Side-chain replacements in a minibinder against DNA polymerase III subunit beta

Target, the beta subunit (possibly a single domain) from an unclassified Limnohabitans: MIRSGRFERLRKFILASVQEQQSVPVAHVHQLDQATAQAVQQFRQRMEADFAAKALIVFGSRARGDHRPDSDADVAVLLEGPHQRFLDTKLKMSDAAFDVLLDTGINISPLPIWRDEWEHPEAYINPALLANIAREGIRV

Starting minibinder, 80 residues: MSAKELLEKIRELFKKMDISKEAQEAFEEIEKRIIERTNGKDLDKEERRKIAKFLNSIFKNGPRTEQKEFKEILKEFLKQ

Modelled complex:
């Protein structure tokens, strides 16, 4: 696969997202509807007990603004490392997601992405998914 | 299919996937919470849909082969 400019833009977007910390104003989240924004903030709070995420990025229909009321809230969770098994990490995040579902009615679907993946997006198993995140993602 | 039966089938699927013991334990806590909220209760169609939707999000963006078997399990649960 030939490296292209779209992967460099993706890499820059993800690295910039990692560098902006939790004290950044919520201006990015203002692009989200209030219900989604509140659900994602609750997810962040609950998830922080077990994970030190570098960034959370909402993507998918709720980021595009074309979601149905029962759409999942897709959330990329940027993790430092070391790289863990994908399903293992999703299962551990599911406790926080379940609490958010019960409290808000919104189902958070976390997508863990590790440092080796965000630093080398051209080698990611699903490059189209990362491209969607870079194109439409909303930082929270 | 009861919530217990659904969760047992999902646990068996996780054994095929060889997930870590820590991840299996995390799922067990989720199982307990679902069973506590549904135990002794006839689940209506909307409650089944919510449970299925949550469980589907766990497999979302995961390996395609496991998604197929998982979706078959959810279809059976939703037939109520």
């Amino acid at each position: 696969m030939i490296r292209s400019g779209r992967f460099e833009r993706l890499r820059k977007f993800i690295l910039a997202s990692v560098q902006e910390q939790q004290s950044v104003p919520v201006a990015h989240v203002h692009q989200l509807d209030q219900a989604t924004a509140q659900a994602v903030q609750q997810f962040r709070q609950r998830m922080e007990a077990d994970f030190a995420a570098k960034a959370l990025i909402v993507f998918g229909s709720r980021a595009r603004g074309d979601h149905r009321p029962d759409s999942d809230a897709d959330v990329a969770v940027l993790l430092e490392g070391p790289h863990q098994r994908f399903l293992d990490t999703k299962l551990k995040m599911s406790d926080a997601a379940f609490d958010v579902l019960l409290d808000t009615g919104i189902n958070i679907s976390p997508l863990p992405i590790w440092r080796d993946e965000w630093e080398h997006p051209e080698a990611y198993i699903n490059p189209a998914l990362l491209a969607n995140i870079a194109r439409e993602g909303i930082r929270v | 299919m009861s919530a217990k039966e659904l969760l047992e089938k999902i646990r068996e699927l996780f054994k095929k996937m060889d997930i870590s013991k820590e991840a299996q334990e995390a799922f067990e806590e989720i199982e307990k919470r679902i069973i506590e909220r549904t135990n002794g209760k006839d689940l209506d169609k909307e409650e089944r849909r919510k449970i299925a939707k949550f469980l589907n999000s766990i497999f979302k963006n995961g390996p395609r082969t496991e998604q197929k078997e998982f979706k078959e399990i959810l279809k059976e649960f939703l037939k109520q």

The site centred on a target helix running from F86 to L102, where hydrophobic side chains alternate with polar ones, and extended to nearby loops and strands carrying D70, D72, D74, N107 and S109. All structures and effects described here are a model's predictions, plausible but never measured. Residues below belong to the binder unless assigned to the target, and each design was compared with the parent sequence, meaning the best one up to that point.

According to the structural model, the first replacement, F14E, decreased binding. F14 in helix 1 had rested on target L87 and L91, whereas glutamate found no lasting partner. A charge probably suited those leucines poorly, and a new salt bridge from D18 to target R85 did not make up for it.

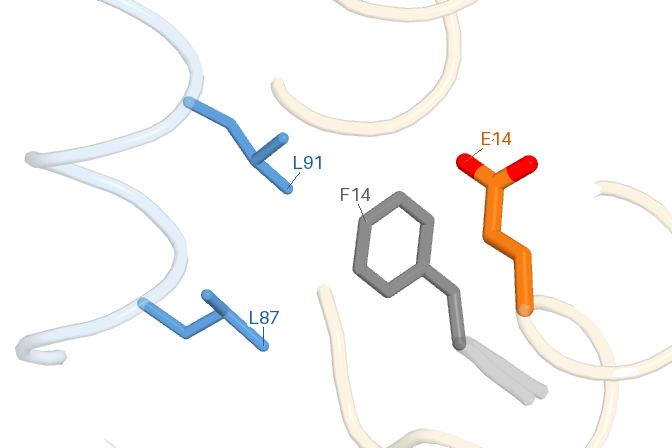
F14E beside target L87 and L91, with the old side chain in gray, the new one in orange and target residues in blue. Here and below, any dashes link polar atoms that lie close in one sampled model; only those that persist from model to model count as bonds in the text.

I30V/K50L was expected to raise affinity, and it became the parent sequence. In helix 2, I30 had touched only target S94, while the smaller valine also reached target D95 and F98. In helix 3, leucine met target L101 where lysine had made no stable contact. Both plausibly improved the nonpolar fit, though their contributions could not be separated.

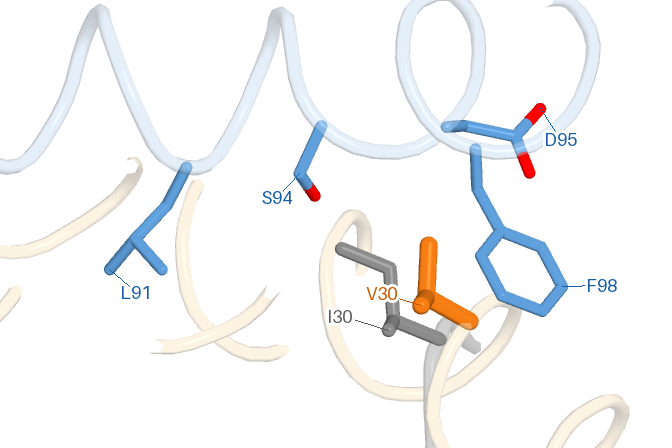
I30V with target L91, S94, D95 and F98.

The modelled interaction between the target and the F54W/G62F variant suffered badly. F54 in helix 3 had nestled among target S94, A97, F98 and L101. Tryptophan hydrogen-bonded to the target's S94 backbone but gave up A97 and L101, while F62, in the loop after helix 3, reached target L87. The binder shifted position, perhaps because the indole was too bulky.

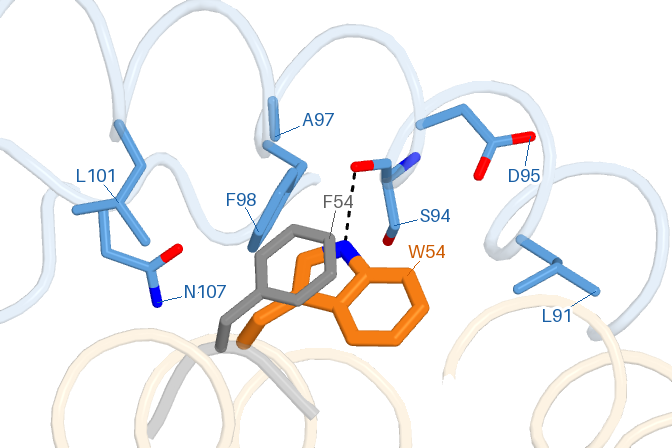
F54W among target S94, A97, F98 and L101.

With I19V/A23G, predicted affinity stayed about where it was, and the parent sequence was retained. Valine at loop position 19 kept isoleucine's contacts with target L87 and L91. A23 in helix 2 had sat against target D88, L91 and K92, whereas glycine only grazed the first two.

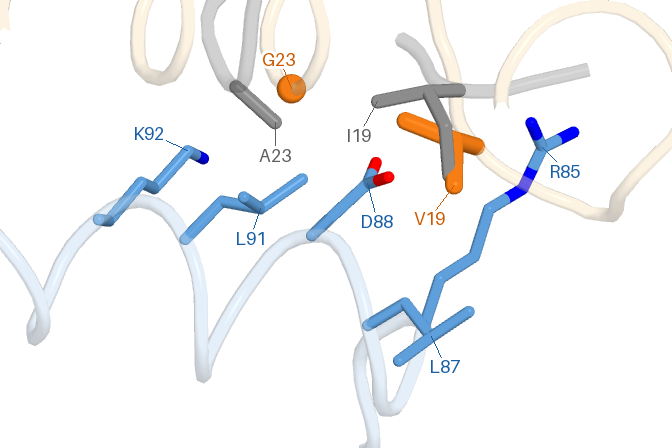
I19V/A23G near target L87, D88, L91 and K92.

Due to F54N, the computed interaction was severely undermined. Asparagine still touched target F98 and L101 and hydrogen-bonded to target N107, but let go of target S94 and A97. One polar bond was apparently a poor trade for a well-packed aromatic ring.

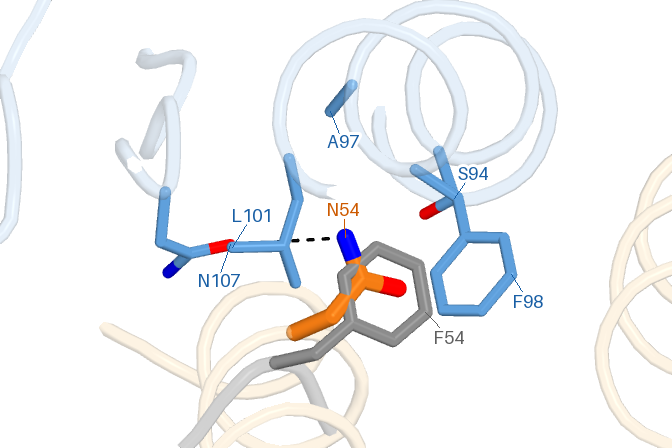
F54N with target S94, A97, F98, L101 and N107.

According to the model, D18E/S57Y decreased binding. At loop position 18, glutamate kept the backbone hydrogen bond to target R85 but lost the salt bridge. In helix 3, tyrosine preserved serine's backbone bond to target K90 and contact with target S109, and added packing against target K90, S94 and P110. The extra contact brought no net benefit, and either replacement could have been responsible.

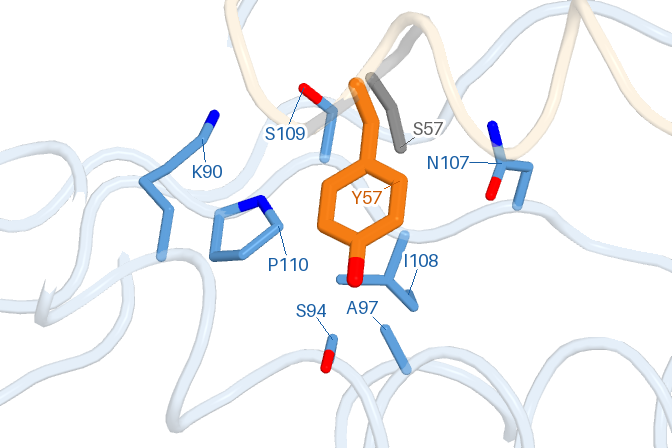
S57Y beside target K90, S94, S109 and P110.

R33H/L50I was expected to lower affinity. R33 in helix 2 had formed salt bridges with target D95 and D99 while leaning on target F98. Histidine, shorter and mostly neutral, kept only the last contact, and the beta-branched I50 scarcely reached target L101. Both losses may have mattered.

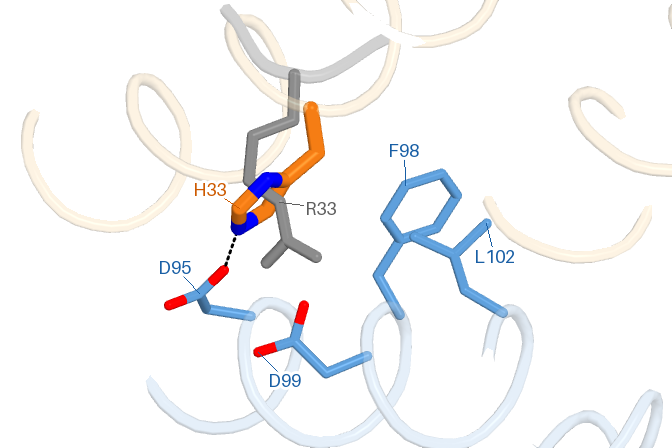
R33H with target D95, F98, D99 and L102.

The predicted interaction between the target and the F27S variant suffered greatly. Both residues at this helix 2 position touched target L91, so the direct contacts explained little, although the links from D18 to target R85 (the salt bridge) and from A23 to target K92 disappeared. The ring may have buried more surface or braced the binder's helices.

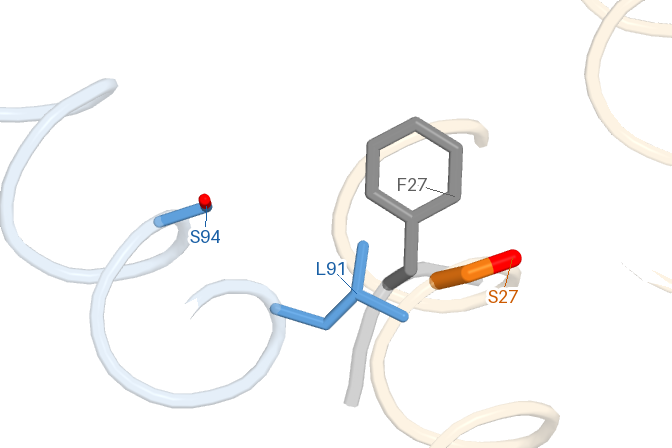
F27S next to target L91 and S94.

With V30A, modelled affinity fell sharply. Alanine only brushed target S94, D95 and F98, all of which valine had covered, and F54 lost its hold on target L101. Removing two methyl groups probably left a gap in the middle of the interface.

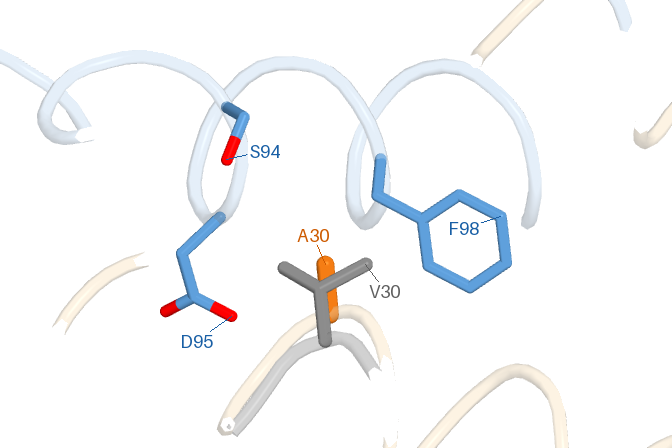
V30A facing target S94, D95 and F98.

Due to A26Y/V30Y, the predicted interaction was badly undermined. Y26 in helix 2 touched target K92, as alanine had. Y30 hydrogen-bonded to the target backbone at L91 and D95 but lost target F98, and A23 came away from target L91 and K92. The large rings may have propped the helices apart.

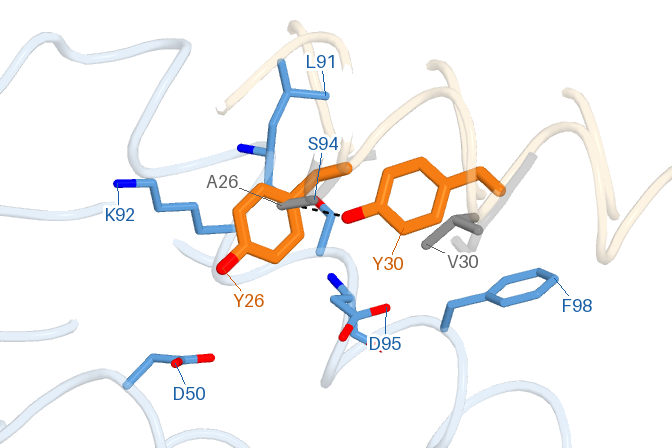
A26Y/V30Y with target L91, K92, S94, D95 and F98.

According to the structural model, F54E greatly decreased binding. Of phenylalanine's four target partners, glutamate retained only L101. Placing a carboxylate on this mostly nonpolar patch likely added a desolvation cost to the lost packing.

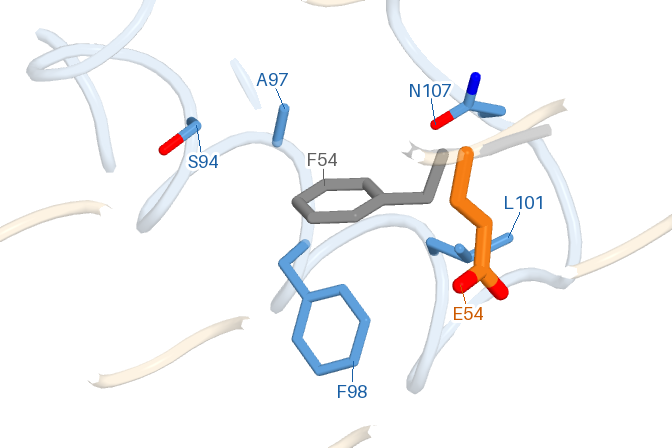
F54E near target S94, A97, F98 and L101.

A23G on its own was expected to lower affinity. Glycine again barely reached target D88 and L91 and lost target K92, while V30 slipped off target S94 and D95. Alanine's methyl group probably both filled space and steadied the helix. Since I19V/A23G had been roughly neutral, V19 may have compensated there, though its contacts did not show how.

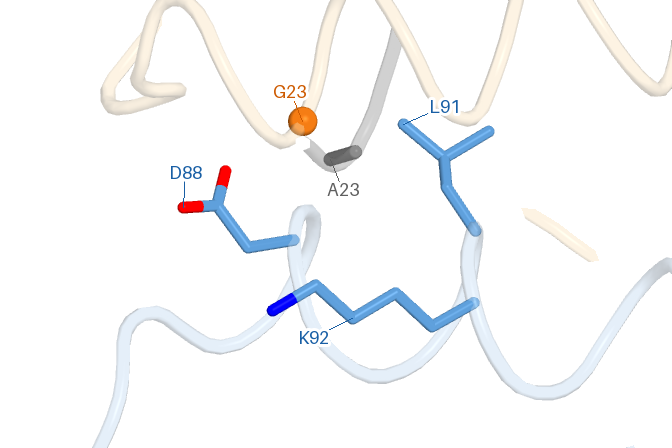
A23G beside target D88, L91 and K92.

The computed interaction between the target and the I19M/F59V variant suffered. Methionine kept target L87 and L91 and added target R85, whose salt bridge to D18 was lost. At the end of helix 3, V59 had only glancing contact with the target, like F59 before it. These contacts offered no clear explanation.

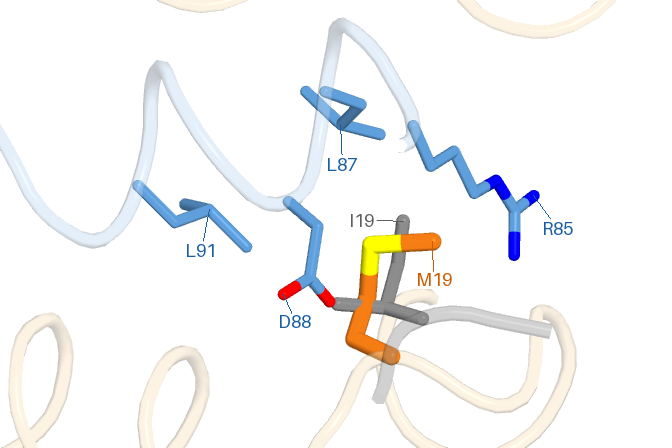
I19M with target R85, L87, D88 and L91.

With G62L, predicted affinity rose, and the replacement joined I30V/K50L in the parent sequence. The loop glycine had merely skimmed target F86, whereas leucine settled against target F86 and L87. Elsewhere, I51 gained target F98, I34 lost it, R37 left target L102, and the salt bridge from D18 to target R85 broke. Covering the hydrophobic end of the target helix apparently outweighed those losses.

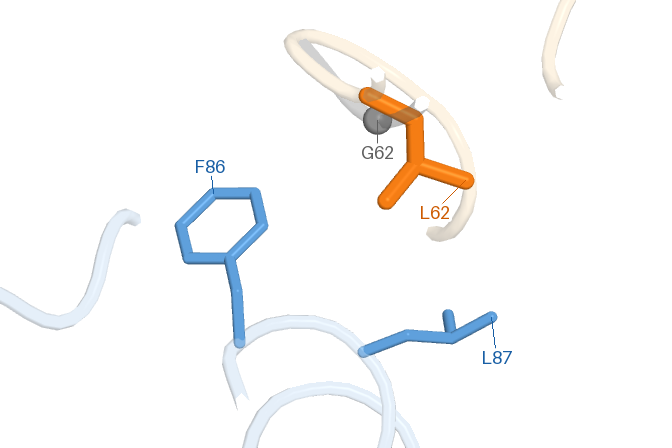
G62L next to target F86 and L87.

Due to S57N/Q67L, the modelled interaction was strongly undermined. Asparagine made the same contacts as serine with target K90 and S109, and position 67 in helix 4 had no lasting target contact before or after. M17 lost a backbone hydrogen bond to target R85, A23 left target K92 and I51 left target F98, but other contacts appeared, so the size of the drop remained unexplained.

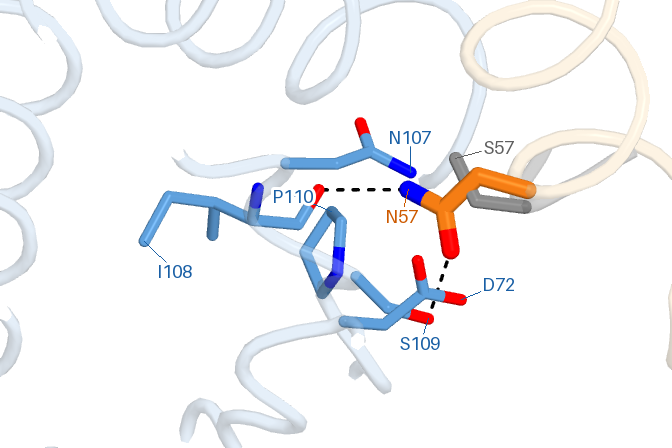
S57N near target D72, N107, S109 and P110.

According to the model, R11K/N61D decreased binding. Neither residue at position 11 in helix 1 engaged the target steadily. In the loop, N61 had lain against target F86, L111 and L129. Aspartate lost the last of these and gained a salt bridge to target K90, which perhaps failed to repay the cost of a charge among hydrophobic neighbours.

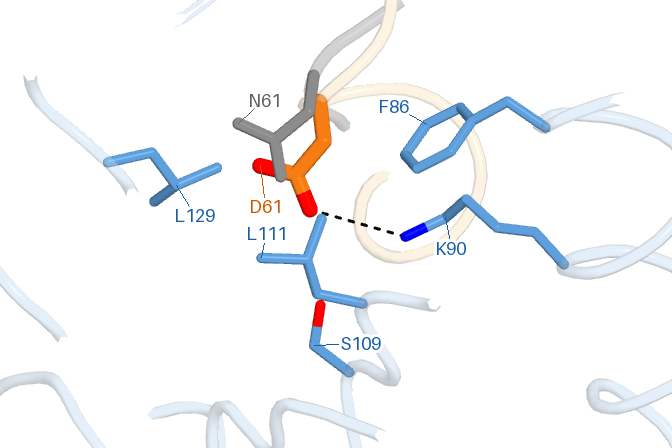
N61D with target F86, K90, L111 and L129.

The best design overall was I30V/K50L/G62L, which had a confidently modelled interface and was predicted to bind far better than the starting minibinder.

Its sequence: MSAKELLEKIRELFKKMDISKEAQEAFEEVEKRIIERTNGKDLDKEERRLIAKFLNSIFKNLPRTEQKEFKEILKEFLKQ

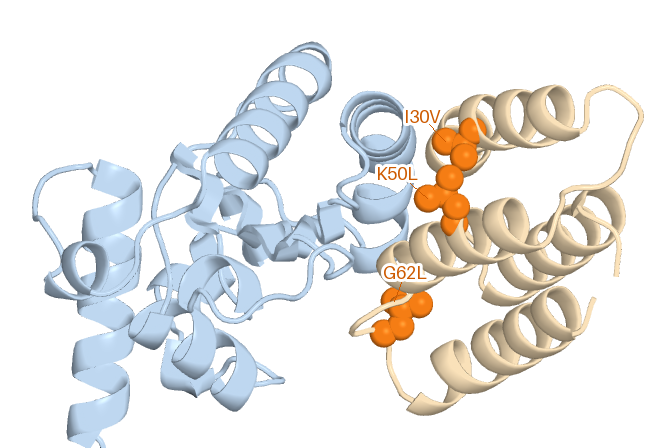
The whole final complex, with the target in pale blue, the binder in pale orange and the side chains of I30V/K50L/G62L as orange spheres.

Taken together, the predictions favored closely sized hydrophobic side chains along the target helix. At the centre, they preferred phenylalanine at 54 against target S94, A97, F98 and L101, and valine at 30, where alanine seemed too small. F14, F27 and the compact A23 gathered around target L91, while leucines at 50 and 62 covered the two ends, at target L101 and at target F86 and L87. Around the rim, the favored design kept R33 against target D95 and D99, along with a small S57 and a neutral N61, although these positions were only tested in paired replacements.

The predictions argued against putting charges on the hydrophobic face at 14 or 54, trading the rings at 27 or 54 for small polar groups, and trimming 23 to glycine. Designs that brought larger aromatics to 26, 30, 54 or 57 also fared worse, even when they gained hydrogen bonds or extra contacts.